# Recognizing a loop-rich surface of YajD

A protein surface built largely from loops poses a mixed chemical problem. Nonpolar side chains, charges and exposed backbone lie close together, and a partner that covers one kind of group must also accommodate its neighbours. Here the surface belongs to the putative HNH nuclease YajD, and the partner is a minibinder of 92 residues.

Target sequence: MARKVCASAGCRNITTKRFCSQCQIKVDIRDKESAKKRAKKSAKRYDPKYQAFYKSPEWKALRERKIKQEPLCETCKDNGFIREGQDVDHVIEIKDDFSLRLDITNLRTLCRSCHVHKTVKVRKAREEKNVGRMGW

Starting binder: PSLVARLLEEINAEGLRLQREHDSVAEELFRLMEAGVLVLIALNRAGASDDLLRELAQLAIDYLVAIAEGDPGATVADFVRKGERAVERVRQ

Here is the predicted structure of the unmutated complex.
């Protein structure tokens, strides 16, 4: 491998690799910290309390009650279409307010398509908030 | 797809077609589509025969057409009453 200047900004060390050994240590530390942050963020998303709730008999009974009361996709109906409901979703997510988890007025019936679309929209809105922008 | 899913598609397709052609009754046509789909779901849950499901889907389509044609006897309330009686018969 040809000798070259380290790829790190401001570094003048000569190396046969992308980074000199000193900068490689910094990159490794930074990568390790980033992976640790991603793992911590992912663990919060999969908190056992929320997983246990969705398996609870109280949730299953309430979900069944909601589908019986509203068997049609509410989003499709608002848009002038009739579609069978397949999922029951929280308007205010349980991670945002756990006290509303069993409030039937905080539930809506969605078809699978609308449920997937809502999940993507919520994720995008959270990402925009984290970068300091408002909007779509 | 299940028989119910296919019948729901037929009700939706006819209702949407009629709404495009009959704007003045578009809201009433939507309410009939909703009622028709709800009756079919209730009948299926009660264990109605395929023949009864087809009969009620055809009834919903007949009411959509009649509403679009301005038949004063074809109302959402009348369809719902007939559908509720059909559900009750299956449950007995």
């Amino acid at each position: 491998m040809a000798r070259k200047v380290c790829a790190s900004a401001g570094c003048r060390n000569i190396t046969t690799k992308r980074f000199c050994s000193q900068c490689q240590i910094k990159v490794d530390i930074r990568d390790k910290e980033s992976a640790k942050k991603r793992a911590k963020k992912s663990a919060k998303r999969y908190d056992p309390k929320y997983q246990a709730f969705y398996k609870s008999p109280e949730w299953k009974a309430l979900r069944e009650r909601k589908i019986k009361q509203e068997p049609l996709c509410e989003t499709c109906k608002d848009n002038g279409f009739i579609r069978e409901g397949q999922d029951v979703d929280h308007v205010i997510e349980i991670k945002d307010d756990f006290s509303l988890r069993l409030d039937i007025t905080n539930l809506r019936t969605l078809c699978r398509s609308c449920h997937v679309h809502k999940t993507v929209k919520v994720r995008k809105a959270r990402e925009e908030k984290n970068v300091g922008r408002m909007g779509w | 797809p299940s028989l119910v899913a296919r019948l729901l598609e037929e009700i939706n397709a006819e209702g949407l077609r009629l709404q495009r052609e009959h704007d003045s009754v578009a809201e009433e046509l939507f309410r009939l589509m909703e009622a028709g789909v709800l009756v079919l779901i209730a009948l299926n849950r009660a264990g109605a025969s395929d023949d009864l499901l087809r009969e009620l889907a055809q009834l919903a389509i007949d009411y959509l057409v009649a509403i679009a044609e301005g038949d004063p006897g074809a109302t959402v309330a009348d369809f719902v009453r007939k559908g509720e009686r059909a559900v009750e018969r299956v449950r007995q």

Nothing here is measured: the structures are predictions, and every binding outcome is inferred from them. Each step makes one substitution in the parent, meaning the best design so far, and is judged against it.

## Binder positions 30 and 16

The first step, F30Y on the binder's second helix, reduces predicted binding. Tyrosine adds a hydroxyl to the ring of Phe30, but neither the starting design nor the variant can be placed reliably on the target, so contacts offer no explanation.

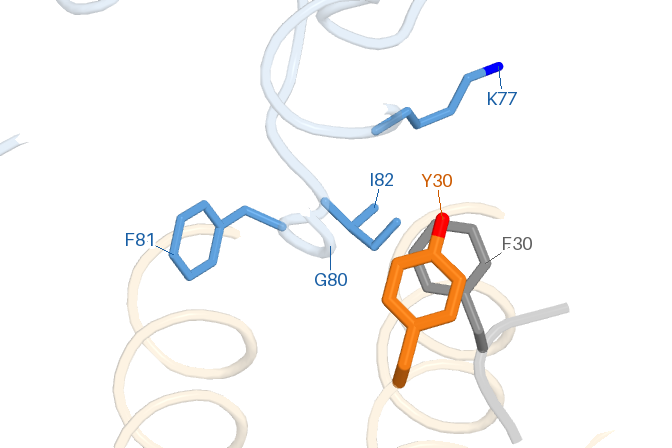
F30Y beside target Lys77, Gly80, Phe81 and Ile82, with the old side chain in gray, the new one in orange and target residues in blue. Throughout, dashed lines are the polar contacts of just the one model drawn; the text goes by what most predictions agree on, which may be fewer bonds.

F30M also ranks lower. A flexible thioether chain replaces the ring, and the binding geometry again remains uncertain. The binder keeps Phe30.

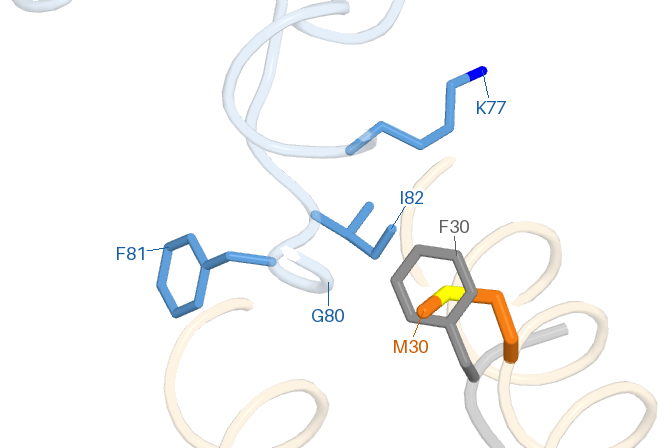
F30M with target Lys77, Gly80, Phe81 and Ile82.

With L16R, on the first helix, predicted binding is improved. The complex now has a defined arrangement, in which binder Arg16 donates a hydrogen bond to the backbone of target Gly80 and rests against target Phe81. Arginine plausibly suits this loop because it offers both a long packing surface and a polar tip, which leucine lacks. This variant becomes the parent.

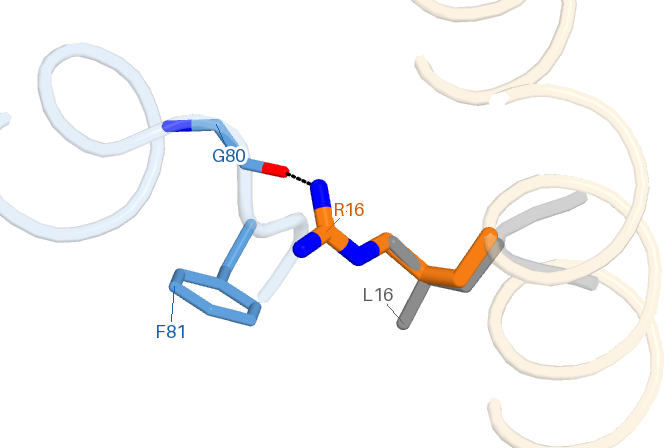
L16R with target Gly80 and Phe81.

## Along the second helix

E34K has a large negative predicted effect. In the parent, binder Glu34 forms a salt bridge with Lys77 on a target helix. The substitution would bring two positive charges together, and their repulsion may be why the variant has no reliable placement. Glu34 stays.

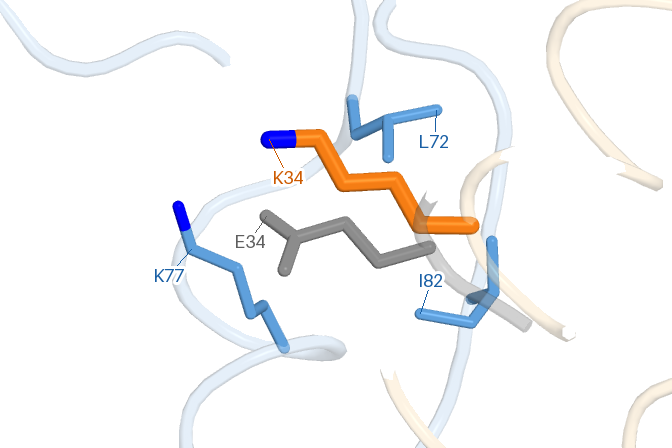
E34K near target Leu72, Lys77 and Ile82.

Predicted affinity is likewise much lower with V37M. Binder Val37 lies against target Ile82, a pairing of two branched hydrocarbon groups, whereas the methionine variant settles into no clear position. The longer chain probably fits this space poorly, and valine is retained.

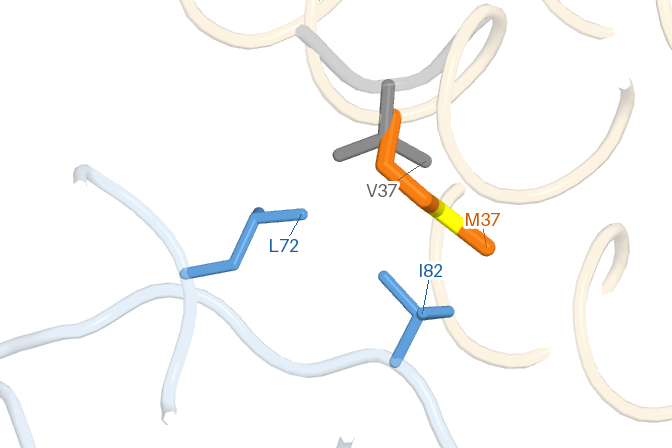
V37M near target Leu72 and Ile82.

The next step, N44R, ranks far higher than the parent. Binder Asn44 makes no consistent contact with the target, but Arg44 forms a salt bridge with target Glu84, and binder Ile41, a helical turn away, now packs against that same glutamate. Added reach and a complementary charge appear to secure this part of the interface. N44R is carried forward with L16R.

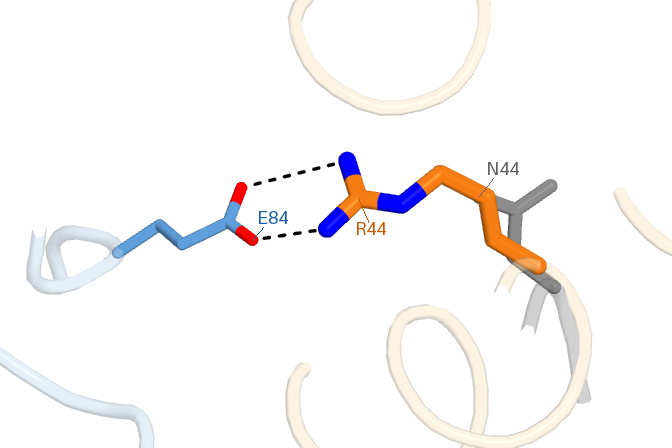
N44R with target Glu84.

M33E leaves predicted binding essentially unchanged. Glutamate lies against target Ile82 as methionine does, although the hydrogen bond from binder Arg16 to target Gly80 disappears, as does the packing of binder Phe30 against target Lys77. The contacts do not explain why these losses cost so little. The parent keeps Met33.

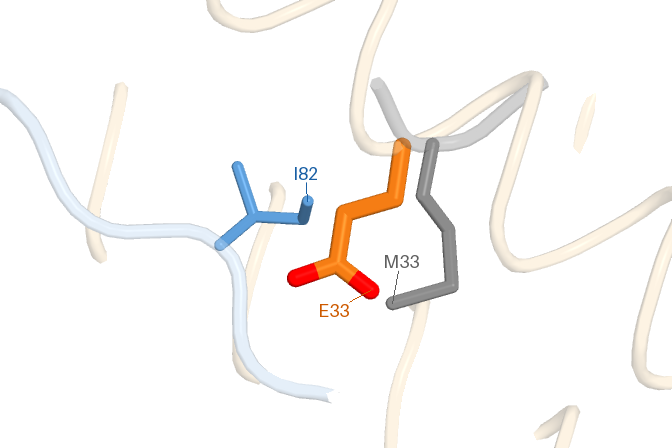
M33E with target Ile82.

## Facing the target from Ile82 to Glu84

N12V, on the first helix, sharply reduces predicted binding. Binder Asn12 both packs against target Ile82 and hydrogen-bonds to its backbone. Valine is similar in size, but its side chain cannot form that bond, a likely reason why the modelled complex loses its definition.

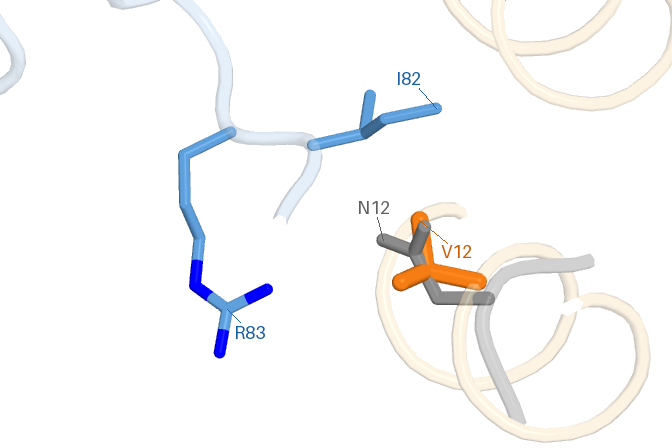
N12V beside target Ile82 and Arg83.

N12W ranks far lower too, and again yields no dependable arrangement. Tryptophan can donate a hydrogen bond, but its bulky ring presumably cannot present the donor where the small amide does. Together these steps suggest a need for a compact polar group, and Asn12 remains.

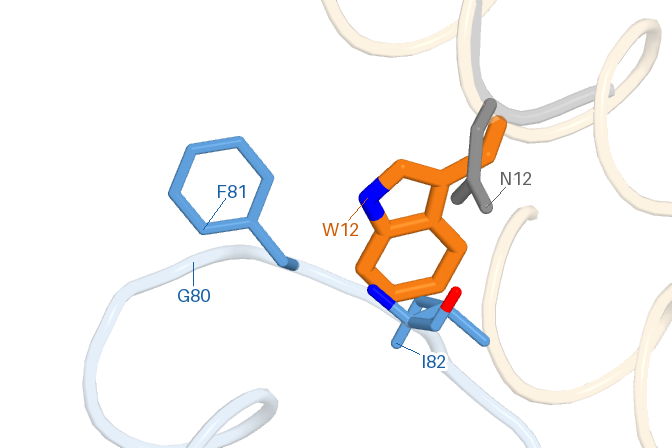
N12W superimposed on the parent's pose, with target Gly80, Phe81 and Ile82.

For R44L, the predicted effect is strongly negative. Leucine cannot maintain the salt bridge to target Glu84, and the binder's position becomes uncertain. Since asparagine and leucine both fall well short of the retained arginine, length and positive charge seem to be what matter here.

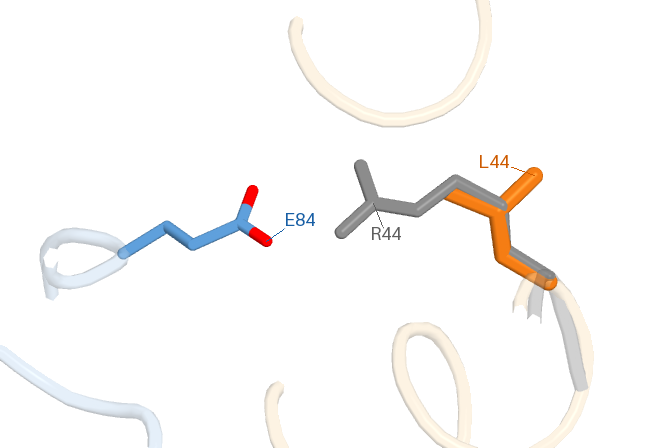
R44L superimposed on the parent's pose, with target Glu84.

V37F gives a much lower predicted affinity. Where valine meets target Ile82, phenylalanine also reaches target Leu72 and Arg83, so a shortage of contact cannot be blamed. Taken with the methionine result, this suggests that extra bulk at binder position 37 disturbs the fit of the surrounding surfaces. Val37 is kept.

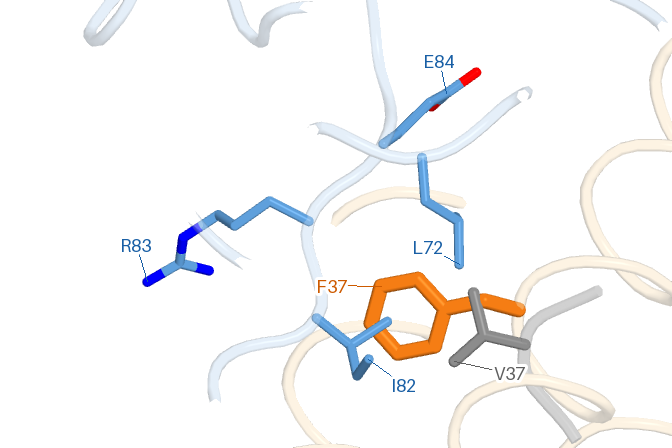
V37F among target Leu72, Ile82, Arg83 and Glu84.

Predicted binding is also greatly reduced by I41R. Binder Ile41 sits against target Pro71 and Glu84, while the arginine variant cannot be positioned with confidence. A nearby carboxylate does not guarantee a useful salt bridge, and this site may need compact hydrocarbon packing more than another charge. The parent retains isoleucine.

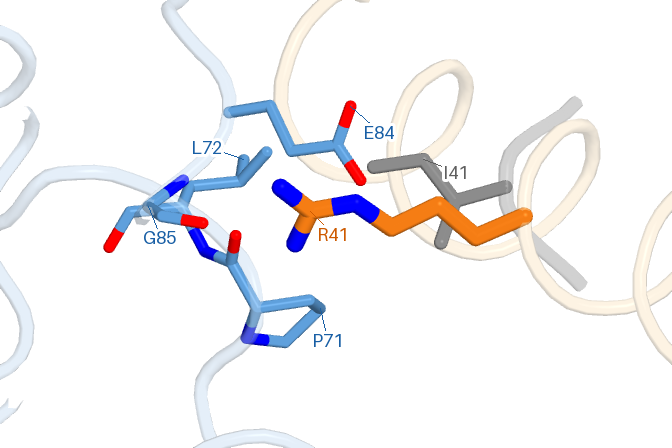
I41R superimposed on the parent's pose, with target Pro71, Leu72, Glu84 and Gly85.

On the first helix, L8S has a large positive predicted effect. Neither side chain engages the target much: leucine grazes Glu84, and serine only brushes Ile82. Elsewhere, binder Asn12 gains packing against target Phe81, while binder Ile41 loses touch with target Pro71. A smaller, more polar residue may let the helix settle better against the loop, though these shifts do not clearly account for so large a gain. Ser8 joins Arg16 and Arg44 in the parent.

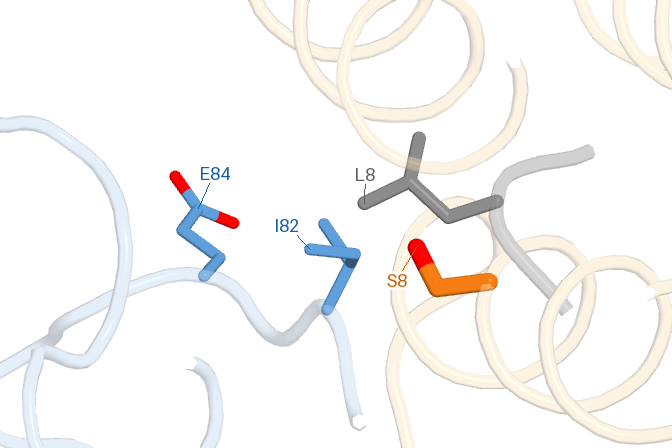
L8S near target Ile82 and Glu84.

## The two ends of the second helix's contact face

F30E ranks far below the parent. Binder Phe30 covers target Lys77, Gly80 and Ile82, whereas glutamate makes only glancing contact with the first two and forms no salt bridge with the lysine. The loss of a broad nonpolar surface is the likely cost, and the substitution is dropped.

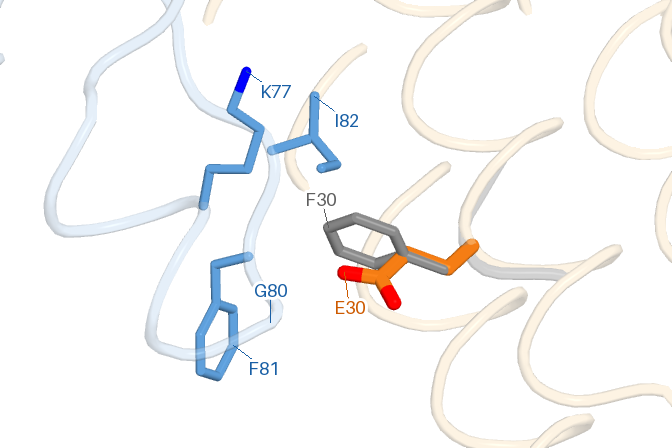
F30E with target Lys77, Gly80, Phe81 and Ile82.

With F30W, predicted affinity is about the same. Tryptophan preserves the contacts of phenylalanine and extends them to target Phe81. Binder Ile41 regains target Pro71, but the salt bridge between binder Glu34 and target Lys77 is lost, so gains and losses may cancel. Phe30 stays. Given the earlier tyrosine and methionine results, albeit in a different parent, the position seems to prefer an aromatic ring without a projecting hydroxyl.

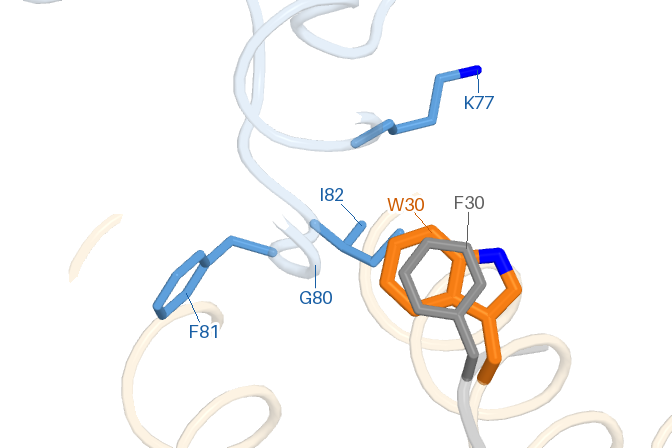
F30W with target Lys77, Gly80, Phe81 and Ile82.

The predicted effect of R45Y is roughly neutral. Binder Arg45 only skims target Ile67, Pro71 and Glu84, and tyrosine makes no lasting contact. Unlike its neighbour Arg44, this arginine appears peripheral to recognition. The substitution is not adopted.

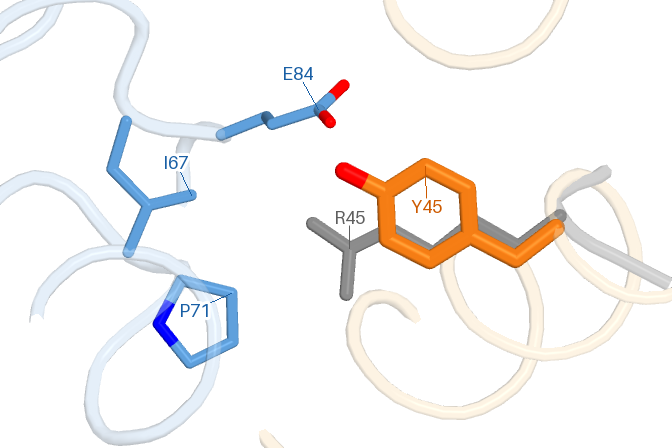
R45Y near target Ile67, Pro71 and Glu84.

## The interface as a whole

The best design carries L8S, L16R and N44R. It ranks far higher than the starting binder, and its interface is predicted with confidence.

Final binder: PSLVARLSEEINAEGRRLQREHDSVAEELFRLMEAGVLVLIALRRAGASDDLLRELAQLAIDYLVAIAEGDPGATVADFVRKGERAVERVRQ

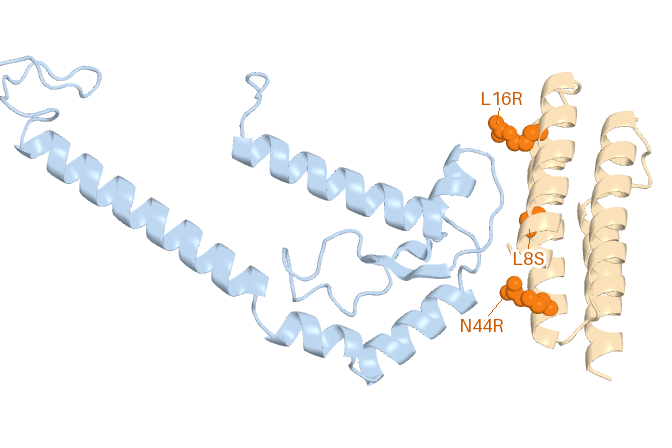
The final complex, with the target in pale blue, the binder in pale orange and side chains that differ from the start as orange spheres.

The predictions favor a binder that meets the target loop from Gly80 to Glu84 with two chemically different helices. The first recognizes backbone: a small amide at binder position 12 hydrogen-bonds to target Ile82, an arginine at 16 does so to target Gly80, and both lean on target Phe81. At nearby binder position 8, serine is preferred to leucine.

The second helix supplies nonpolar packing, with phenylalanine or tryptophan at 30, a compact valine at 37 and isoleucine at 41. Complementary charges flank this patch, binder Arg44 pairing with target Glu84 and binder Glu34 with target Lys77. The final model also shows binder Glu9 paired with target Arg83, and binder Leu38 against target Pro71 and Leu72, although no step tests either. Binder positions 33 and 45 each tolerate the one replacement tried.

The predictions argue against placing hydrophobic residues at binder positions 12 or 44, enlarging 37, putting a positive charge at 34 or 41, and exchanging the ring at 30 for glutamate, methionine or tyrosine.